# Reading a helix-and-loop face of a protein tyrosine phosphatase with an antibody Fv

The target is a protein tyrosine phosphatase, and the face in question poses a mixed chemical problem. A short greasy edge lies beside helices that carry charged and polar side chains, with small polar loops between them. A binder has to cover the greasy part with matching bulk and still give the polar and charged groups suitable partners. The binder here was an antibody Fv, with a heavy chain (HC) and a light chain (LC). Structures and outcomes alike were computed, not measured in an experiment.

Target sequence: MLPQSVPTTPDIENAELTPILPFLFLGNEQDAQDLDTMQRLNIGYVINVTTHLPLYHYEKGLFNYKRLPATDSNKQNLRQYFEEAFEFIEEAHQCGKGLLIHCQAGVSRSATIVIAYLMKHTRMTMTDAYKFVKGKRPIISPNLNFMGQLLESSECNKYFYLNDSNQH

Starting binder: VH: EVHLLESGGNLVQPGGSLRLSCAASGFTFSDYEMSWVRQAPGKGLEWVSGVNGKRGRTDYADAVKGRFTITRDNSKNTLYLQMNSLRAEDTAIYYCAKAEFSVIPGLFGSWGQGTLVTVSS VL: DIQMTQSPSSLSASVGDRVTITCQASQDISTFLAWYQQKPGKAPELRIYDASLRATGVPSRFSGSGSGTDFTFTISSLQPEDIATYYCQQYNRKPFTFGPGTKVDIK

This is the structural model for those sequences.
Amino acid sequence: MLPQSVPTTPDIENAELTPILPFLFLGNEQDAQDLDTMQRLNIGYVINVTTHLPLYHYEKGLFNYKRLPATDSNKQNLRQYFEEAFEFIEEAHQCGKGLLIHCQAGVSRSATIVIAYLMKHTRMTMTDAYKFVKGKRPIISPNLNFMGQLLESSECNKYFYLNDSNQH
Amino acid sequence: EVHLLESGGNLVQPGGSLRLSCAASGFTFSDYEMSWVRQAPGKGLEWVSGVNGKRGRTDYADAVKGRFTITRDNSKNTLYLQMNSLRAEDTAIYYCAKAEFSVIPGLFGSWGQGTLVTVSS
Amino acid sequence: DIQMTQSPSSLSASVGDRVTITCQASQDISTFLAWYQQKPGKAPELRIYDASLRATGVPSRFSGSGSGTDFTFTISSLQPEDIATYYCQQYNRKPFTFGPGTKVDIK
Repeated sequence: MLPQSVPTTPDIENAELTPILPFLFLGNEQDAQDLDTMQRLNIGYVINVTTHLPLYHYEKGLFNYKRLPATDSNKQNLRQYFEEAFEFIEEAHQCGKGLLIHCQAGVSRSATIVIAYLMKHTRMTMTDAYKFVKGKRPIISPNLNFMGQLLESSECNKYFYLNDSNQH
Repeated sequence: EVHLLESGGNLVQPGGSLRLSCAASGFTFSDYEMSWVRQAPGKGLEWVSGVNGKRGRTDYADAVKGRFTITRDNSKNTLYLQMNSLRAEDTAIYYCAKAEFSVIPGLFGSWGQGTLVTVSS
Repeated sequence: DIQMTQSPSSLSASVGDRVTITCQASQDISTFLAWYQQKPGKAPELRIYDASLRATGVPSRFSGSGSGTDFTFTISSLQPEDIATYYCQQYNRKPFTFGPGTKVDIK
């Protein structure tokens, strides 16, 4: 009753679409293809954080797409995309629609942007935002470069406030 | 410090109208969904209506659709509820509520003290 | 619409007792559930959100757990100031709906 595979490897390929907030979903490329689930969840916006995966349902006119070209590499700058991603996520929220953000596996690139979004919009520390997302989607593992970019943003939390154009 | 102060509650006859106000301070009003939640005497809580901050999308509980109108004036940091065709079952304390986070509607982090609306013949 | 139920409707316990309240949703709401405390004559106050996270300033004796349709709120050591009615509320989708409340009294 002790299979060798259970304690060693998360099942990334079978990970389910993860609701992070009532309107914000984190997923993989299979989730981005699943039209029926996307429609049932009232998804109207999709962020694709890859260089190579298609905008799977672009021609159907059912979704607003944004591509943020990125690789899961030690040299990729994701921070450059944060503000435009946040604006797109906010557009979905303000229109009463759901948003799917995905990369290939929903483990690193898209997870990083979700963590950054929570840091800005819920004022969580980087550690708390990471734990929040990890608790909902245990397979996330942003690479060290992305973790560094999140940490840099956490140390400049007041910078996020000033760039939000809302003064307190 | 977030402050929410409701006013406008009164005694009215069935079929009458009232306008409730909620003065808000201590936060960037236009960033947050604002809501009305009511509580009939001795009863539980019932969400009535909400309005988001920037686009002004409104939603209503079925029991009040067509009779109540939620509005906000972001320049005055004030939330309103226009209540028409009032019925006895609308008798309640009406609370103004602010979303806890700008990105999570329906999570009521701050509440006013409430204003009592009594509808009786 | 998502209907919320709570159990028990009321309870009495002694200071120091562990108190448990349950809440059920008629449909899967993931973790999008909040718990409010309403003291007599006062407005409700948010205590728990996302099923298990304490709001700012909430004492550690308050906790929550659950996901999907079944949720639990616990006061680990009841204090006199915890006399209140406790409401669960889903915020997964509109209309936002509350449970009927659980009145907690001290023996």

Residues are numbered sequentially along each chain, not by an antibody scheme. In the starting model, LC Phe32 covered the target's greasy edge, Pro19 to Pro22, with LC Tyr91 beside it on Pro22. LC Asp50 formed a salt bridge with target Lys136, and LC Thr31 a hydrogen bond with the same lysine. On the heavy chain, CDR-H2 residues Asn52, Lys54, Arg55 and Arg57 lined the target loop around Gln94 and Cys95. In CDR-H3, Val103 and Ile104 reached target Leu21, and Val103 also met Tyr117 and His121. Each mutant below was built on the best design so far.

## 1. LC Y49I with LC N92A

This mutant combined two light-chain substitutions, Y49I in the framework and N92A in CDR-L3. If Y49I and N92A are made together, binding to the target is likely to be better. Neither Tyr49 nor Ile49 had a steady contact with the target, and both Asn92 and Ala92 only grazed target Pro22. The visible gain lay elsewhere: the pose shifted, and the backbone of HC Ser102 picked up a hydrogen bond to target His93. That new bond may account for part of the improvement, but the model cannot divide the credit between the two substitutions. Both were carried forward.

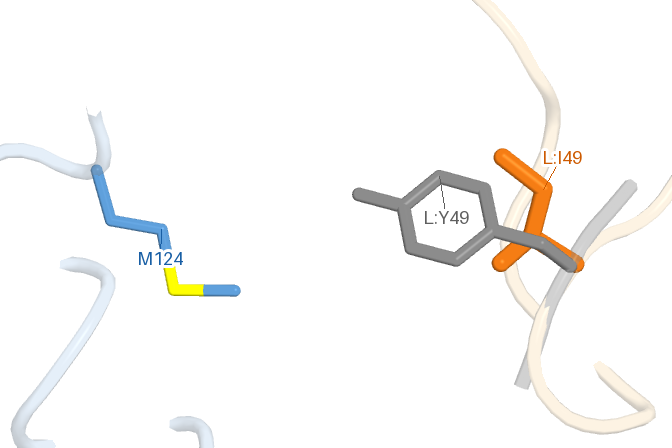
LC Y49I near target Met124, with the old side chain in gray, the new one in orange and the target residue in blue. Dashes in these pictures mark polar contacts in a single prediction; a bond that most other predictions lack is treated as absent in the text.

## 2. HC N52G with HC S102M

Here N52G in CDR-H2 was paired with S102M in CDR-H3. The pair is likely, relative to the best design so far, to be strongly detrimental to binding the target. Asn52 had made two hydrogen bonds to target Gln94, one of them to its backbone, and Gly52 had no steady contact at all. The backbone hydrogen bond from residue 102 to target His93 also disappeared, leaving Met102 in light contact with His93 and His121. The pose moved, and HC Lys54 came away from Gln94. Glycine has no side chain with which to replace the asparagine's bonds, which probably contributed, although the methionine's share is unknown. Neither substitution was kept.

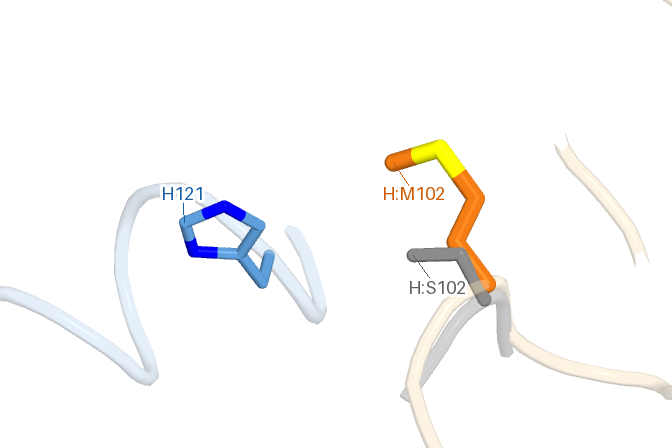
HC S102M beside target His121.

## 3. LC F32V with LC A92V

Two light-chain positions changed to valine, Phe32 in CDR-L1 and Ala92 in CDR-L3. The predicted grip of the F32V and A92V variant on the target loosens greatly. Phe32 had spread across target Pro19, Ile20, Leu21 and Pro22, while Ala92 merely brushed Pro22. The model gave no trustworthy placement for the mutant, so the new contacts cannot be read. Valine is much smaller than phenylalanine and lacks its aromatic ring, so a loss of cover over the greasy edge is a reasonable inference. The change at position 92 was never separated from it, however. The best design so far stayed as it was.

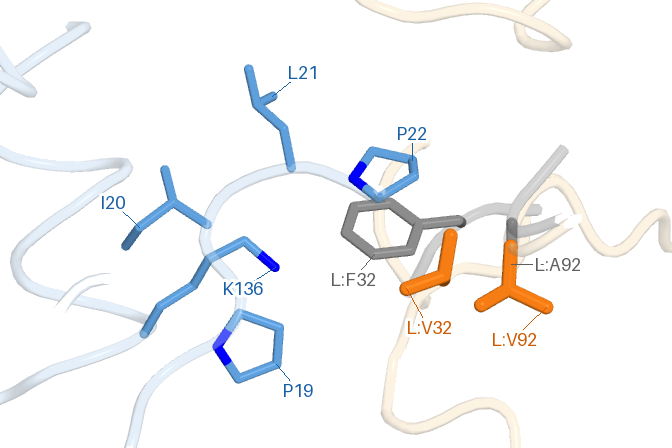
LC F32V and A92V near target Pro19, Ile20, Leu21, Pro22 and Lys136.

## 4. HC R57P

This was a single substitution at the end of CDR-H2, exchanging a long, positively charged side chain for a compact, rigid one. Against the target, the R57P variant is predicted to perform worse than the best design so far. Arg57 had rested against target Cys95, and Pro57 still did, although the pose as a whole shifted. The listed contacts therefore do not explain the drop. Arg57 was retained.

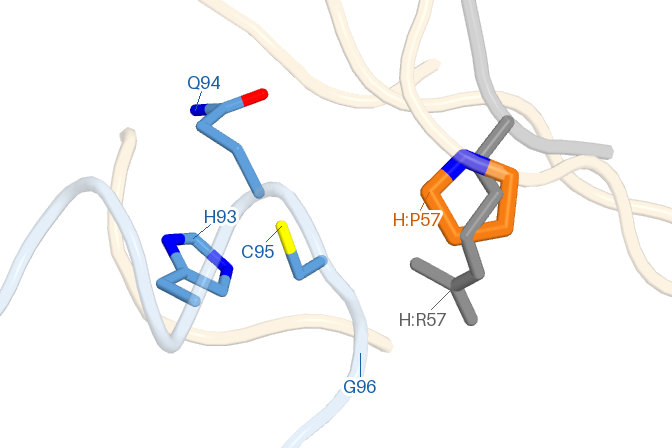
HC R57P beside target His93, Gln94, Cys95 and Gly96.

## 5. HC R55H with HC F101H

Histidine was introduced at two heavy-chain positions, Arg55 in CDR-H2 and Phe101 in CDR-H3. R55H and F101H together yield a binder that, compared to the best design so far, is expected to grip the target less firmly. Arg55 had lain against target Gln94 and Cys95, whereas His55 kept only Gln94. At position 101, both phenylalanine and histidine rested on target Thr122. The pose also shifted, and two contacts with target His93 were lost, the hydrogen bond from the Ser102 backbone and the packing of HC Pro105. The weaker hold on His93 may have mattered as much as either new side chain, and the pairing leaves their shares unresolved. The mutant was set aside.

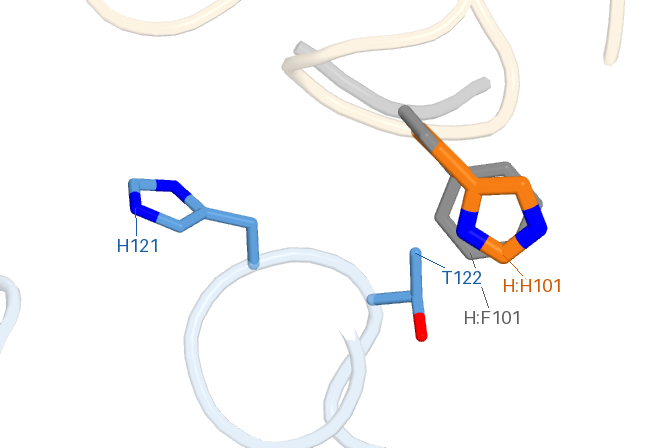
HC F101H near target His121 and Thr122.

## 6. HC G53S with HC A99P

This mutant joined G53S in CDR-H2 to A99P at the start of CDR-H3. Modelled binding places G53S with A99P above the best design so far. The contacts give little reason for it. Gly53 and Ser53 both touched target Gln94 only lightly, and neither Ala99 nor Pro99 had a steady contact. The hydrogen bond from the Ser102 backbone to target His93 was even lost. Proline does restrict a loop's backbone, so a steadier CDR-H3 is possible, but nothing in the contacts confirms it. Both substitutions were carried forward as a pair, with their separate effects unknown.

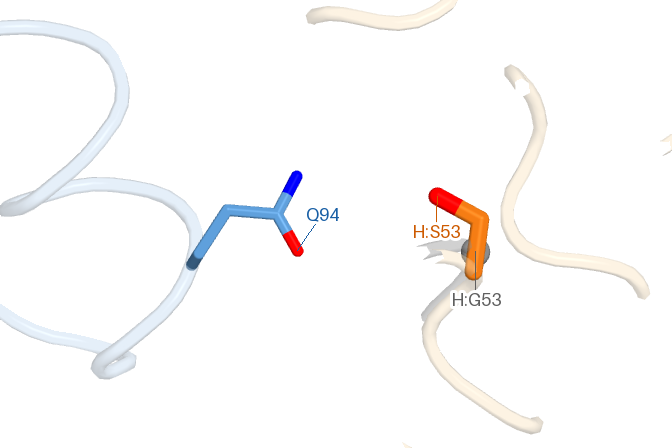
HC G53S beside target Gln94.

## 7. HC R57Y with LC F32Y

Tyrosine replaced HC Arg57 in CDR-H2 and LC Phe32 in CDR-L1. If R57Y and F32Y are made together, binding to the target is likely to be poorer. Arg57 now had only light contact with target Gln94, Cys95 and Gly96, and Tyr57 settled more fully on Cys95. Tyr32 gained a hydrogen bond to the backbone of target Leu21 and stayed against Leu21 and Pro22, but it gave up Pro19 and Ile20. The added hydroxyl may have suited the greasy edge less well than plain phenylalanine, though the change at position 57 could also have contributed. Phe32 and Arg57 both stayed.

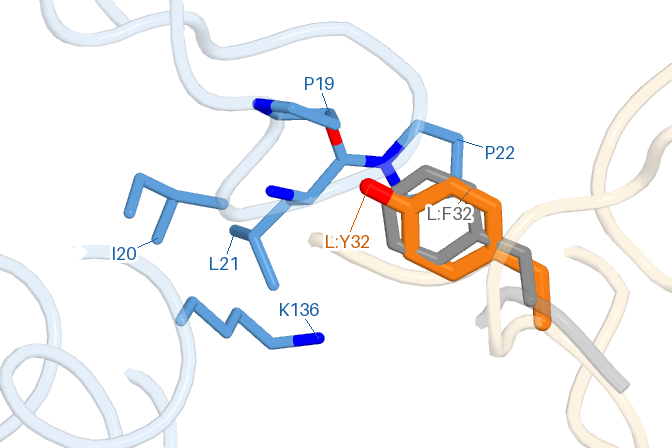
LC F32Y near target Pro19, Ile20, Leu21, Pro22 and Lys136.

## 8. HC I104T with LC Y91Q

I104T in CDR-H3 and Y91Q in CDR-L3 were tried together, each replacing a bulky side chain with a more polar one. The pair is likely, relative to the best design so far, to be detrimental to binding the target. Ile104 had lain against target Leu21 and Pro22, while Thr104 kept only a faint touch on Leu21. Tyr91 had rested on Pro22, and Gln91 just skimmed it. Both changes thinned the nonpolar contact along the same edge, a likely reason for the loss, but neither was tested alone. The earlier residues were restored.

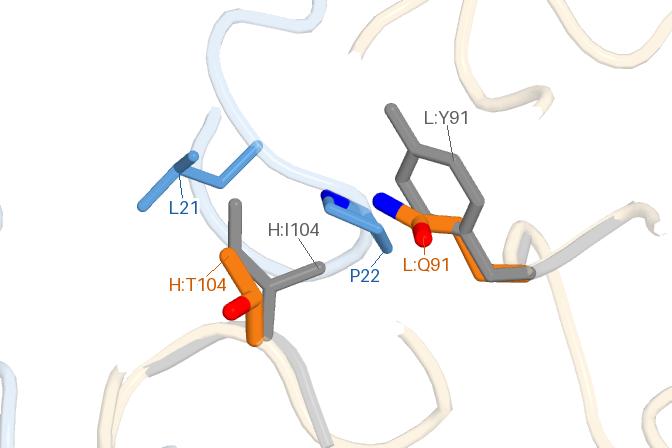
HC I104T and LC Y91Q beside target Leu21 and Pro22.

## 9. HC I104V with LC F32Y

This mutant paired the mild substitution I104V in CDR-H3 with F32Y in CDR-L1. The predicted grip of the I104V and F32Y variant on the target loosens greatly. Val104 was left with slight contact to target Leu21, where Ile104 had covered both Leu21 and Pro22. Tyr32 again hydrogen-bonded to the backbone of Leu21 and held Leu21 and Pro22, but lost Pro19 and Ile20. The combined loss of greasy contact is a plausible cause, and how much belongs to each residue remains open. The best design so far was unchanged.

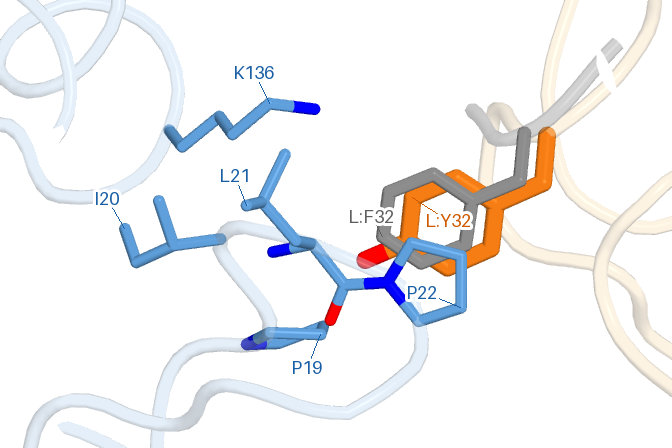
LC F32Y facing target Pro19, Ile20, Leu21, Pro22 and Lys136.

## 10. HC P105D

A single CDR-H3 substitution exchanged a nonpolar proline for an acidic aspartate. Against the target, the P105D variant is predicted to perform better than the best design so far. Pro105 had made only marginal contact with target His93. Asp105 formed a hydrogen bond to that histidine and lay more closely against it. An acidic side chain is a natural polar partner for histidine, which probably explains the gain, and here no second substitution clouds the reading. Asp105 was carried forward.

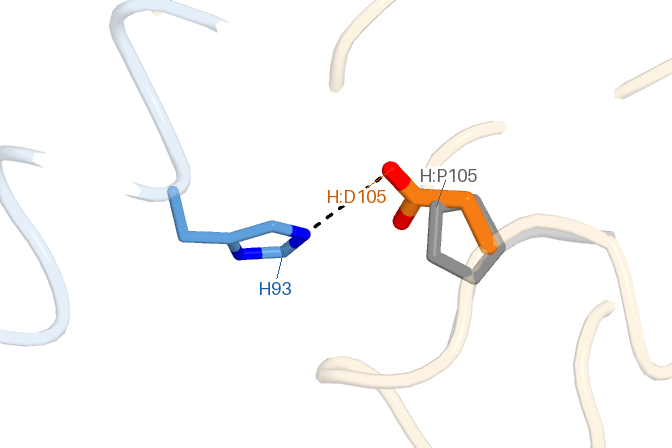
HC P105D beside target His93.

## 11. HC E100Q

This CDR-H3 substitution removed a negative charge while nearly preserving the side chain's size. E100Q yields a binder that, compared to the best design so far, is expected to grip the target about as firmly. Glu100 had formed a salt bridge with target Arg123. Gln100 gave that up and lay against target Phe160 after the pose shifted. HC Phe101 also reached Phe160, and the backbone of LC Ser52 gained hydrogen bonds to target Ser165. These new contacts may have offset the missing salt bridge. With no clear advantage, Glu100 stayed.

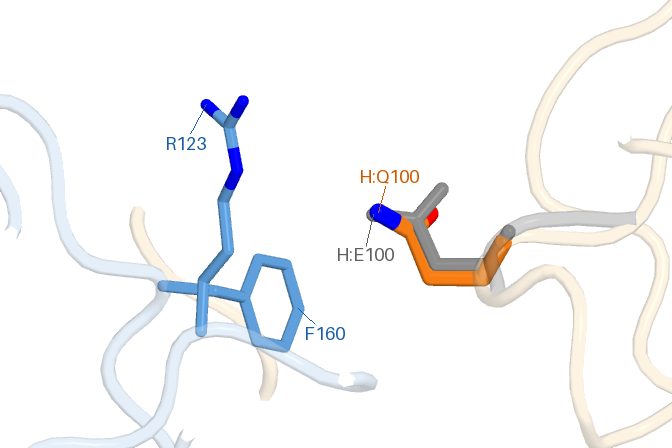
HC E100Q near target Arg123 and Phe160.

## 12. HC R55T

In CDR-H2, a long, charged arginine gave way to a short, polar threonine. Modelled binding places R55T about level with the best design so far. Arg55 had covered target Gln94 and Cys95. Thr55 lost Cys95 but stayed against Gln94, and its side chain added a hydrogen bond to the Gln94 backbone. That bond may have made up for the smaller contact area. Arg55 was kept.

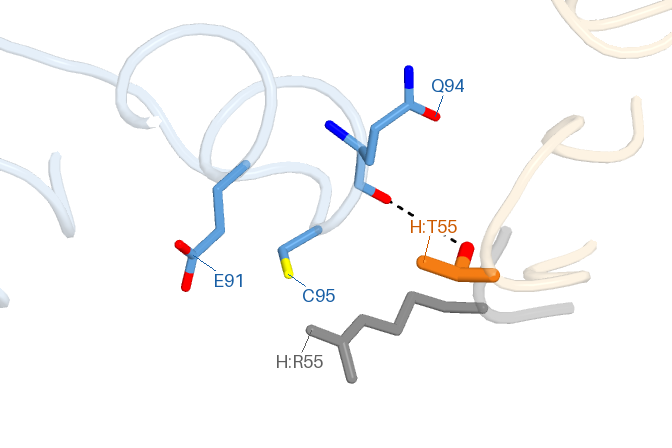
HC R55T beside target Glu91, Gln94 and Cys95.

## 13. HC V103Q

This substitution put a polar glutamine in place of a nonpolar valine in CDR-H3. If V103Q is made, binding to the target is likely to be poorer. Val103 had rested against target Leu21, Tyr117 and His121. Gln103 kept the last two and gained hydrogen bonds to target Glu90 and His121, but lost Leu21. Placing a polar side chain in a partly greasy pocket probably cost more than the new bonds returned. Val103 remained.

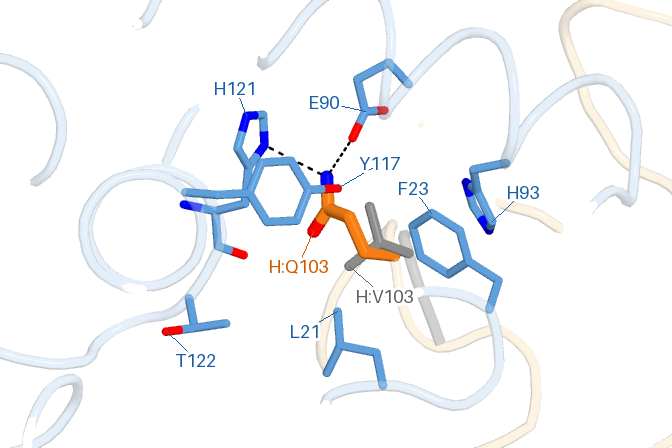
HC V103Q among target Leu21, Phe23, Glu90, His93, Tyr117, His121 and Thr122.

## 14. HC K54R

Here one positively charged CDR-H2 side chain replaced another. K54R is likely, relative to the best design so far, to be neutral for binding the target. Lys54 had lain against target Gln94. Arg54 did the same, and its backbone added a hydrogen bond to Gln94. The preserved charge and similar length probably explain why so little changed. Lys54 stayed in place.

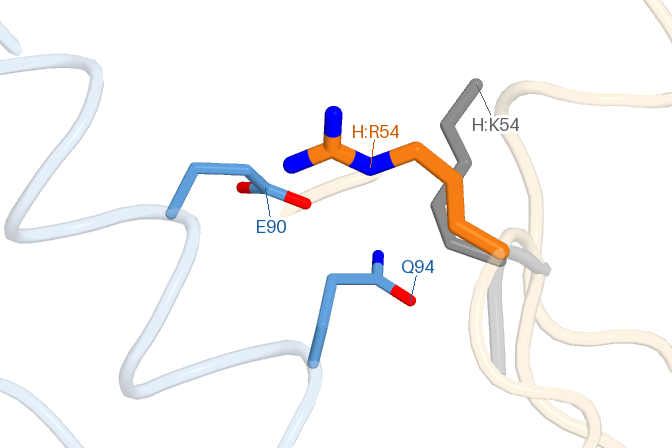
HC K54R near target Glu90 and Gln94.

## What this target wants from a binder

The overall best was the mutant from trial 10, carrying LC Y49I and N92A with HC G53S, A99P and P105D. It was predicted to bind far better than the starting design.

Final design: VH: EVHLLESGGNLVQPGGSLRLSCAASGFTFSDYEMSWVRQAPGKGLEWVSGVNSKRGRTDYADAVKGRFTITRDNSKNTLYLQMNSLRAEDTAIYYCAKPEFSVIDGLFGSWGQGTLVTVSS VL: DIQMTQSPSSLSASVGDRVTITCQASQDISTFLAWYQQKPGKAPELRIIDASLRATGVPSRFSGSGSGTDFTFTISSLQPEDIATYYCQQYARKPFTFGPGTKVDIK

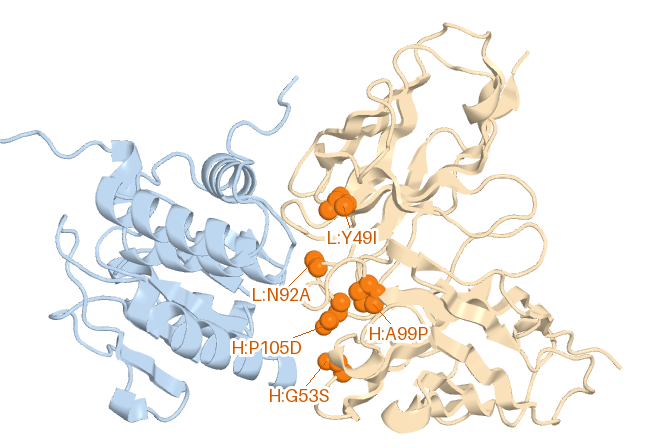
The whole final complex, with the target in pale blue, the binder in pale orange and the side chains that differ from the start as orange spheres.

The predictions favor keeping broad, nonpolar cover over target Pro19 to Pro22. LC Phe32 supplied most of it, and every mutant that changed it to valine or tyrosine fell, though always alongside a second substitution. HC Ile104 and LC Tyr91 appear to support the same edge, with the same reservation. The evidence at HC Val103 is cleaner: it should stay nonpolar, since glutamine alone was predicted to weaken binding despite new hydrogen bonds.

Target His93 rewards an acidic partner, and HC Asp105 is the clearest single gain. Around target Gln94, CDR-H2 is more forgiving. Position 55 accepted threonine and position 54 accepted arginine without a clear change, while the histidine tried at 55 came with another substitution. Arg57 is best left alone, because proline there was predicted to be worse, for reasons the contacts do not show. Asn52 deserves caution too, although its loss was tested only together with S102M.

At target Arg123, HC Glu100 offers a salt bridge, but glutamine did about as well in a shifted pose, so the charge seems useful rather than essential. LC Asp50 and Thr31 both engage target Lys136 and were never varied; opposite charge and hydrogen bonding make them sensible to keep. The main things to avoid are shrinking the greasy contacts, adding polarity among them, and accepting a new hydrogen bond as proof of a better fit.